# A nanobody against a Planctomycetota RNA-binding protein

The starting design is a 113-residue nanobody set against an RNA-binding protein from a Planctomycetota bacterium, possibly a single domain of that protein. All structures and binding outcomes described here are computed, not measured.

Target sequence: MAGSNEISRRDGLTLAQAVKAAGLAETGGQGKFIIREGQIRVNGVPETKPGAQLKVGDRIAMDGEPEWIVTE

Starting nanobody, numbered sequentially along the chain: EVQLVESGGGVVQPGGSLRLSCVASRIAVSSLVIAWYRQTPGNQRDWLATIWSSGRINYADSVKGRFTVSRDNAKNTVYLQMNSLRPEDTALYYCRDYDSNYWGQGTLVTVSS

Folding the sequences together gives this model.
Amino acid sequence: MAGSNEISRRDGLTLAQAVKAAGLAETGGQGKFIIREGQIRVNGVPETKPGAQLKVGDRIAMDGEPEWIVTE
Amino acid sequence: EVQLVESGGGVVQPGGSLRLSCVASRIAVSSLVIAWYRQTPGNQRDWLATIWSSGRINYADSVKGRFTVSRDNAKNTVYLQMNSLRPEDTALYYCRDYDSNYWGQGTLVTVSS
Repeated sequence: MAGSNEISRRDGLTLAQAVKAAGLAETGGQGKFIIREGQIRVNGVPETKPGAQLKVGDRIAMDGEPEWIVTE
Repeated sequence: EVQLVESGGGVVQPGGSLRLSCVASRIAVSSLVIAWYRQTPGNQRDWLATIWSSGRINYADSVKGRFTVSRDNAKNTVYLQMNSLRPEDTALYYCRDYDSNYWGQGTLVTVSS
């Protein structure tokens, strides 16, 4: 059984798509904005490119939120 | 177009407290996503905290435990309560609506003996 806070990569997944899927922002535009500001970390490091491609096993974090993991 | 006005800045001693206000007009604050930032000379603005329209709040790790955001819908205001202030908190403080490219003049906080 898949755990909570997982996002499938399947056919490809950008950071902006993951932020939206995780509900970390209320709109896509706001999601891209907070990414560009460095509020989102991938594997502990701020990632500022909304179009960054994610890999299985990548961990997405935002201060004050549970961590998300990219899966198949 | 929303208008936001920051106020409440001032001079305070280390260890002191201040409450900043972000008063919104034209749009109900409960429908906005409001974030607080600060800026020191020669640096980019640092994100501090966000209150989402849902009421969910996120804090930067650097201020978590010392700063608290709240929202008063009746006064159409978002507050930033700053406790245990340090000289490094000296900055110009701004509030911003995430759907806007507007930056106001900010409110100055100086933490000094």

The binder's CDR2 lies along the target's loops, with Trp52 reaching from Ala25 and Glu26 to the helix bearing Gln30 and Ile34, and Arg56 and Asn58 meeting Glu65. CDR3 rests on the same helix at Gln30, Phe33 and Ile34. From the framework, Tyr37, Trp47 and Asp61 meet the target's Glu37, Gln39 and Asp63, respectively. Each candidate carries substitutions in the binder and is compared with the baseline, the best design so far.

1. The first candidate has leucine in place of Arg96, a CDR3 residue that leans on the target's Phe33. This form is predicted to perform on a par with the baseline, which stays. Leucine keeps the Phe33 contact, while the binder's Arg56 loses some packing against Glu65. The aromatic ring probably needs a hydrocarbon neighbour more than a positive charge.

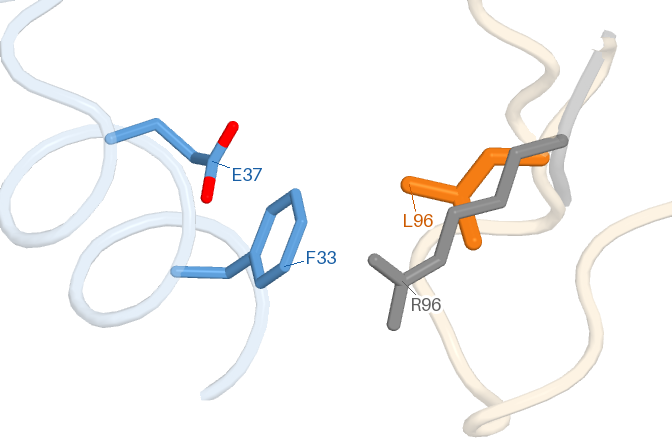
Leucine in place of Arg96, near the target's Phe33 and Glu37, with the old side chain gray, the new one orange and target residues blue. Dashes in these pictures mark polar contacts in a single prediction; the text follows the consensus of the predictions, so the two can differ.

2. Threonine goes in place of Val33 in CDR1, and lysine in place of Trp52. The valine only grazes the target's Glu26 and Gln30, whereas the tryptophan lies against Ala25, Glu26, Gln30 and Ile34. The variant is predicted to perform far worse than the baseline and cannot be placed reliably on the target. Trading a broad ring for a thin, charged chain is the likelier cause, though the pair does not separate the two effects.

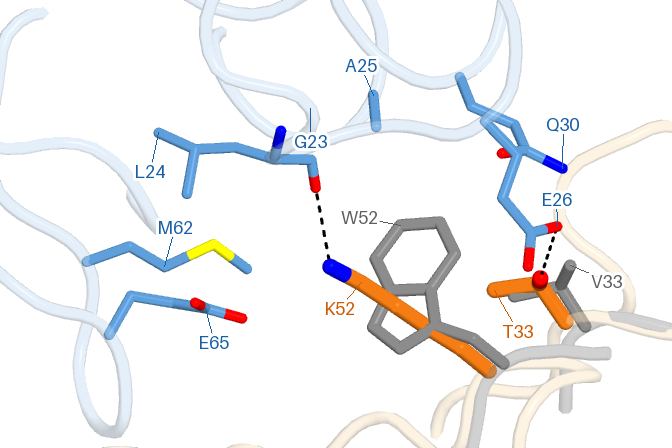
Threonine in place of Val33 and lysine in place of Trp52, with target residues including Ala25, Glu26 and Gln30.

3. Tyrosine stands in place of Ser53, a CDR2 residue that hydrogen-bonds to the target's Glu26 through both backbone and side chain. With this substitution, predicted binding goes down, and the binder's position becomes uncertain. A rigid ring may be unable to fit where the small hydroxyl meets the carboxylate.

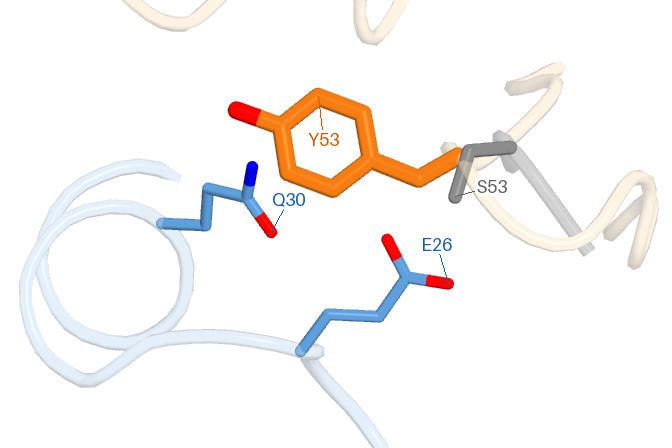
Tyrosine in place of Ser53, with the target's Glu26 and Gln30.

4. This candidate has serine in place of Arg96 and glutamate in place of Asp99, the CDR3 residues that respectively touch the target's Phe33 and hydrogen-bond to its Gln30. It is predicted to underperform the baseline. Glu99 keeps the hydrogen bond and the binder's Tyr98 gains contact with Gln30, but Ser96 has no lasting partner. Serine is probably too short to cover Phe33, although the glutamate may share the cost.

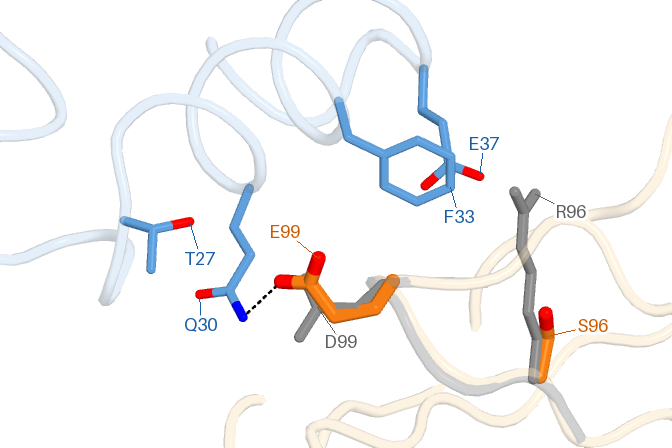
Serine in place of Arg96 and glutamate in place of Asp99, with the target's Thr27, Gln30, Phe33 and Glu37.

5. Leucine alone goes in place of Trp52, whose ring spans the target's Ala25, Glu26, Gln30 and Ile34. Afterwards the binder is expected to hold the target far more loosely than the baseline does, and no dependable arrangement emerges. Hydrophobic character appears insufficient here, perhaps because leucine cannot reach across both loop and helix.

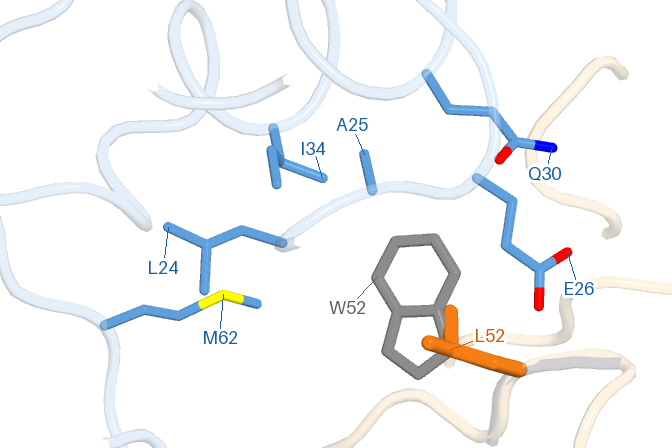
Leucine in place of Trp52, overlaid on the earlier pose, with target residues including Ala25, Glu26, Gln30 and Ile34.

6. Histidine comes in place of Val33, which skims the target's Glu26 and Gln30, and tyrosine in place of Asp99, which hydrogen-bonds to Gln30. Compared with the baseline, the candidate shows a large predicted loss of affinity, with no trustworthy docking. Two rings may crowd the space around Gln30, and the aspartate's hydrogen-bonding group is gone. Neither substitution can be singled out.

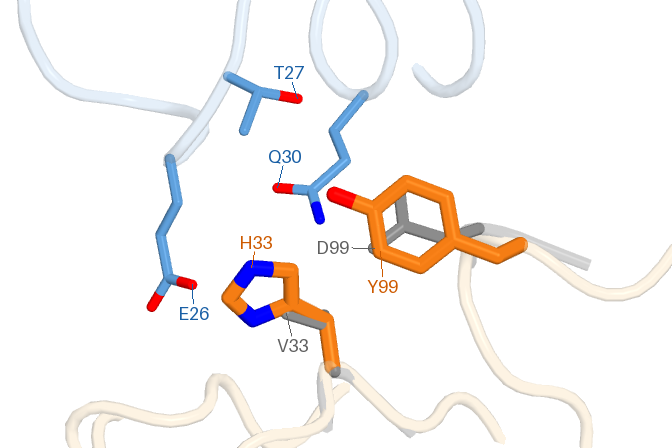
Histidine in place of Val33 and tyrosine in place of Asp99, overlaid on the earlier pose by the target's Glu26, Thr27 and Gln30.

7. In CDR2, lysine goes in place of Ser53, hydrogen-bonded to the target's Glu26, and valine in place of Tyr59, which brushes Asp63. This form is predicted to perform better than the baseline and replaces it. Lys53 keeps the backbone hydrogen bond and lies along Glu26, while Val59 remains marginal. Elsewhere the binder's Trp47 gains contact with Asp63, and Arg56 loses packing against Glu65 but retains the salt bridge. A flexible, positive chain plausibly suits the acidic Glu26, but the credit belongs to the pair.

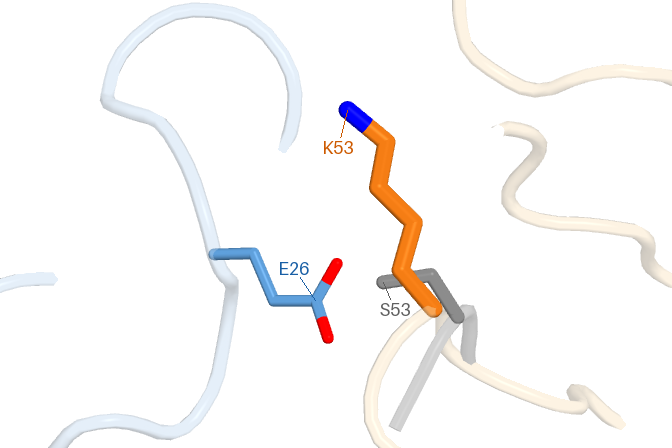
Lysine in place of Ser53, beside the target's Glu26.

8. Arginine stands in place of Ser54, whose backbone hydrogen-bonds to the target's Glu26. The variant is predicted to perform worse than the new baseline. Arg54 loses that bond and makes only glancing contact with the glutamate. Opposite charges do not guarantee a salt bridge, and the larger residue may disturb the backbone's close approach.

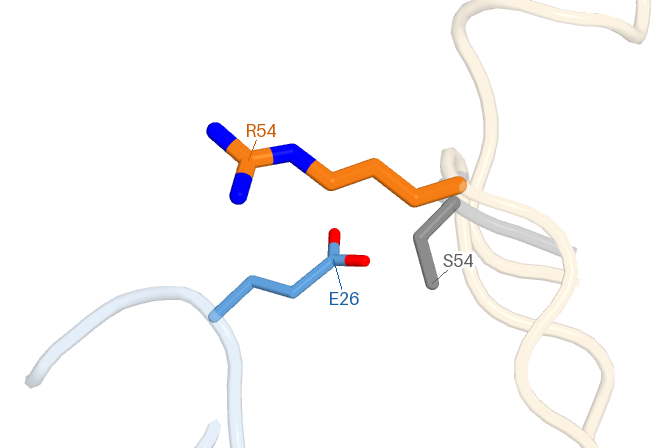
Arginine in place of Ser54, beside the target's Glu26.

9. Phenylalanine goes in place of Trp52, now against the target's Ala25, Glu26 and Gln30, and arginine in place of Tyr98, which touches Phe33 and Ile34 and hydrogen-bonds to Gln39. With these substitutions, predicted binding falls steeply, and the placement is unreliable. A smaller ring at 52 and a charge beside the target's hydrophobic helix residues could each be responsible.

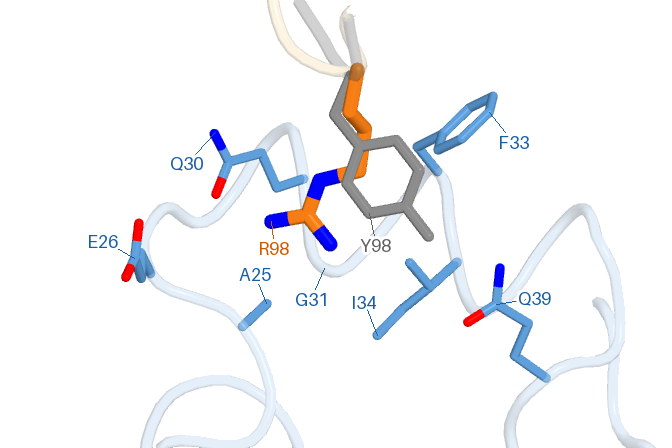
Arginine in place of Tyr98, overlaid on the earlier pose, with target residues including Phe33, Ile34 and Gln39.

10. The candidate carries tyrosine in place of Trp52, which covers the target's Ala25, Glu26 and Gln30, and lysine in place of Arg56. That arginine hydrogen-bonds to the backbone of Gly23 and Leu24 and forms a salt bridge with Glu65. The binder is predicted to underperform the baseline badly, without a well-defined binding mode. Both substitutions look conservative, yet tyrosine is smaller than indole and lysine lacks arginine's spread of hydrogen-bond donors; either shortfall could matter.

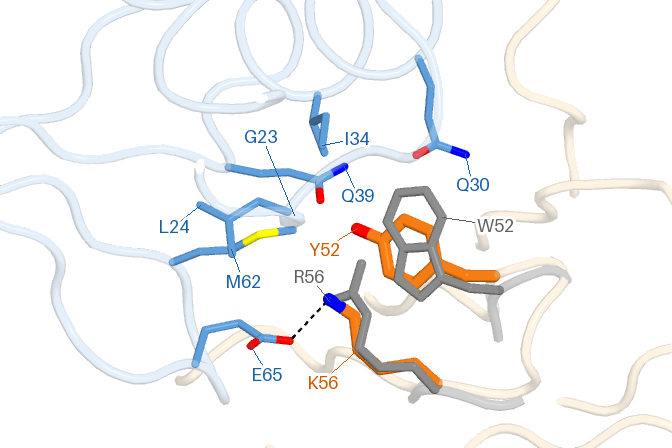
Tyrosine in place of Trp52 and lysine in place of Arg56, with target residues including Gly23, Leu24, Gln30 and Glu65.

11. Tyrosine appears in place of both Arg96, which rests on the target's Phe33, and Asp99, which bonds to Gln30. The binder is then expected to hold on much more loosely than the baseline, and its location is unresolved. Tyr99 also features in candidate 6, suggesting that bulk there is unwelcome, though it has a companion substitution each time.

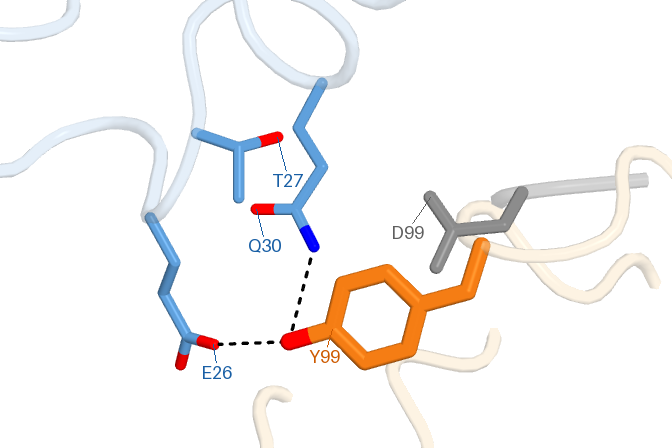
Tyrosine in place of Asp99, with the target's Glu26, Thr27 and Gln30.

12. Histidine alone goes in place of Arg56, the link between the target's Gly23–Leu24 backbone and Glu65. Relative to the baseline, the candidate shows a large loss of predicted affinity and takes up no reliable position. Shorter and mostly uncharged, histidine probably cannot tie the two target loops together.

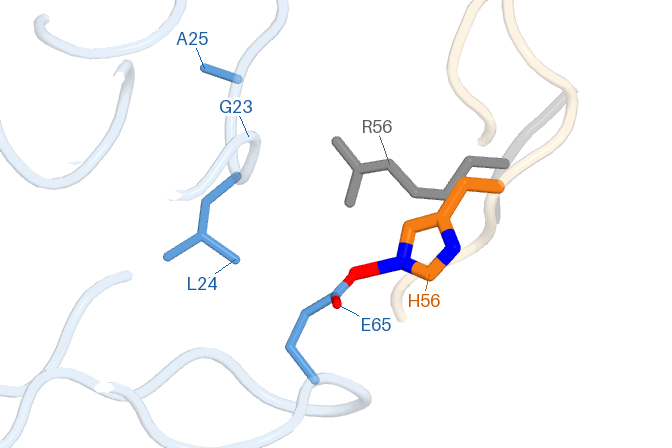
Histidine in place of Arg56, with the target's Gly23, Leu24, Ala25 and Glu65.

13. In CDR3, lysine goes in place of Arg96, which touches the target's Phe33, and leucine in place of Tyr98, which meets Phe33 and Ile34 and hydrogen-bonds to Gln39. This form is predicted to perform better than the baseline, and both substitutions carry forward. Each new side chain lies against Phe33, and the binder's Asp99 now nestles against Gln30, although position 98 gives up Ile34 and Gln39. Slimmer residues may let the loop settle on the helix, but the contacts do not fully explain the gain or apportion it.

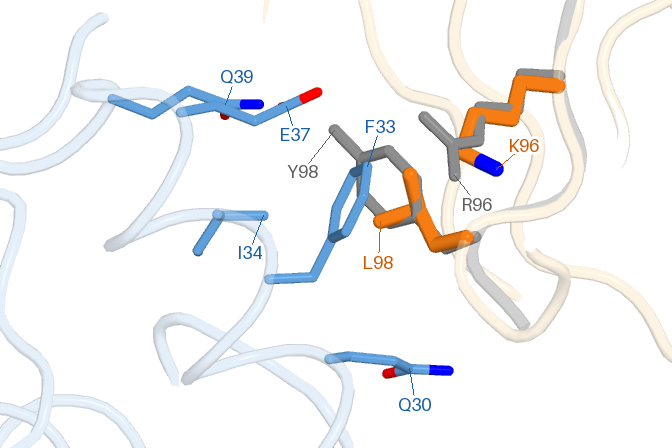
Lysine in place of Arg96 and leucine in place of Tyr98, with the target's Gln30, Phe33, Ile34, Glu37 and Gln39.

14. Threonine alone stands in place of Val33, which by now presses against the target's Gln30. The variant is predicted to perform better and becomes the baseline. Thr33 hydrogen-bonds to Gln30, and the binder's Ser54 gains a side-chain bond to Glu26, while Lys53 leaves Glu26 and Asn58 parts from Met62. Threonine likely helps by adding a hydroxyl within valine's shape. This also points to Lys52 as the trouble in candidate 2.

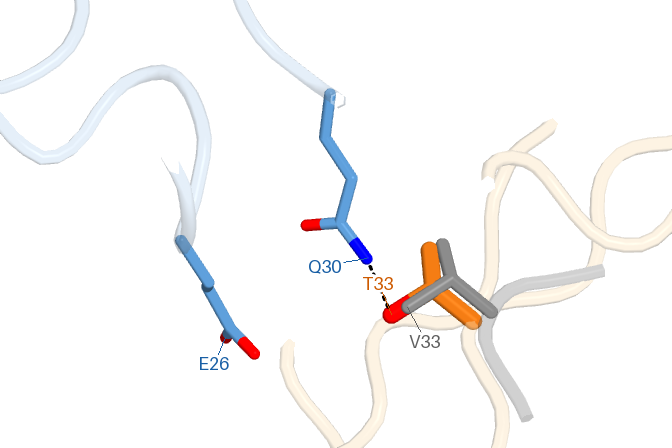
Threonine in place of Val33, with the target's Glu26 and Gln30.

15. Aspartate goes in place of Trp52, which now lies across the target's Leu24, Ala25, Glu26 and Gln30. With this substitution, predicted binding drops far below the baseline, and no credible complex is found. Aspartate removes the broad ring surface and may also be repelled by Glu26.

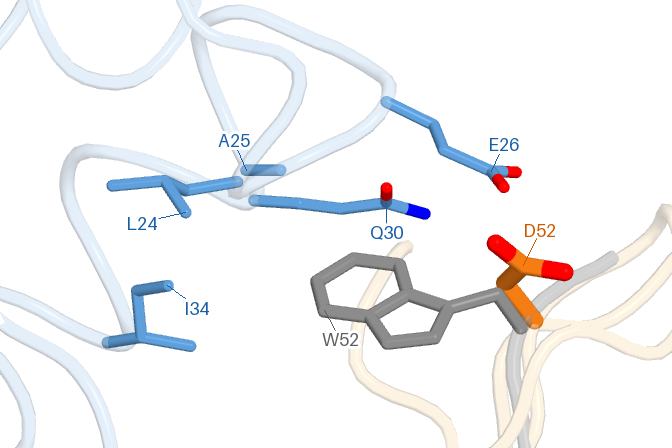
Aspartate in place of Trp52, overlaid on the earlier pose, with the target's Leu24, Ala25, Glu26, Gln30 and Ile34.

16. Glycine comes in place of Arg56, which bonds to the target's Gly23, Leu24 and Glu65, and arginine in place of Lys96, which touches Phe33. The candidate is predicted to underperform the baseline by a wide margin, and its orientation is undetermined. Since earlier baselines accommodate Arg96, losing the side chain at 56 is the more probable cause.

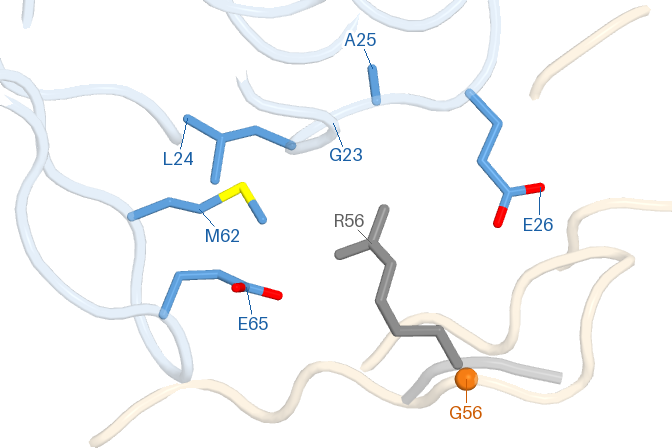
Glycine in place of Arg56, overlaid on the earlier pose, with target residues including Gly23, Leu24 and Glu65.

The best design overall is candidate 14, which differs from the start by Thr33, Lys53, Val59, Lys96 and Leu98. It is predicted to bind far better than the starting design, and its interface is modelled with confidence.

Final sequence: EVQLVESGGGVVQPGGSLRLSCVASRIAVSSLTIAWYRQTPGNQRDWLATIWKSGRINVADSVKGRFTVSRDNAKNTVYLQMNSLRPEDTALYYCKDLDSNYWGQGTLVTVSS

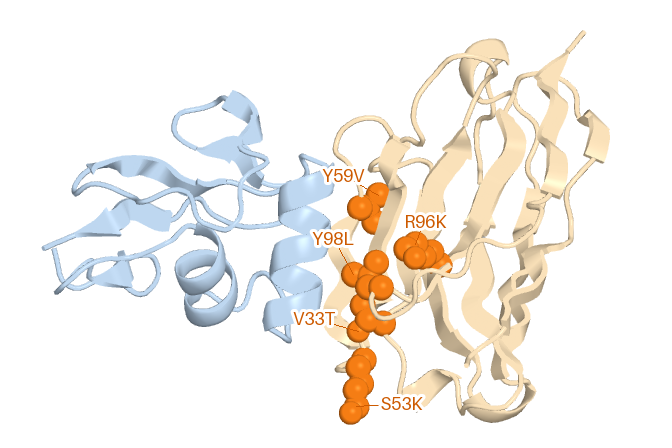
The whole final complex, with the target pale blue, the binder pale orange and the side chains that differ from the start as orange spheres.

For this target, the predictions favor keeping the binder's two CDR2 anchors: tryptophan at 52, spread over the target's Leu24 to Glu26 and Gln30, and arginine at 56, joining the Gly23–Leu24 backbone to Glu65. Every candidate that replaces either fares far worse, including those with a single substitution. The binder's Tyr37, Trp47, Asn58 and Asp61 complete the interface, but their importance is untested.

Around the target's Gln30 and Glu26, the predictions favor compact polar partners: threonine at binder position 33, aspartate at 99 and serine at 54. Against the target's Phe33, they favor aliphatic chains long enough to reach the ring, such as Lys96 with Leu98. Lys53 and Val59 are supported only as a pair. Best avoided are tyrosine at 53 and arginine at 54 and, on the weaker evidence of paired substitutions, rings at 33, 96 or 99, serine at 96 and arginine at 98.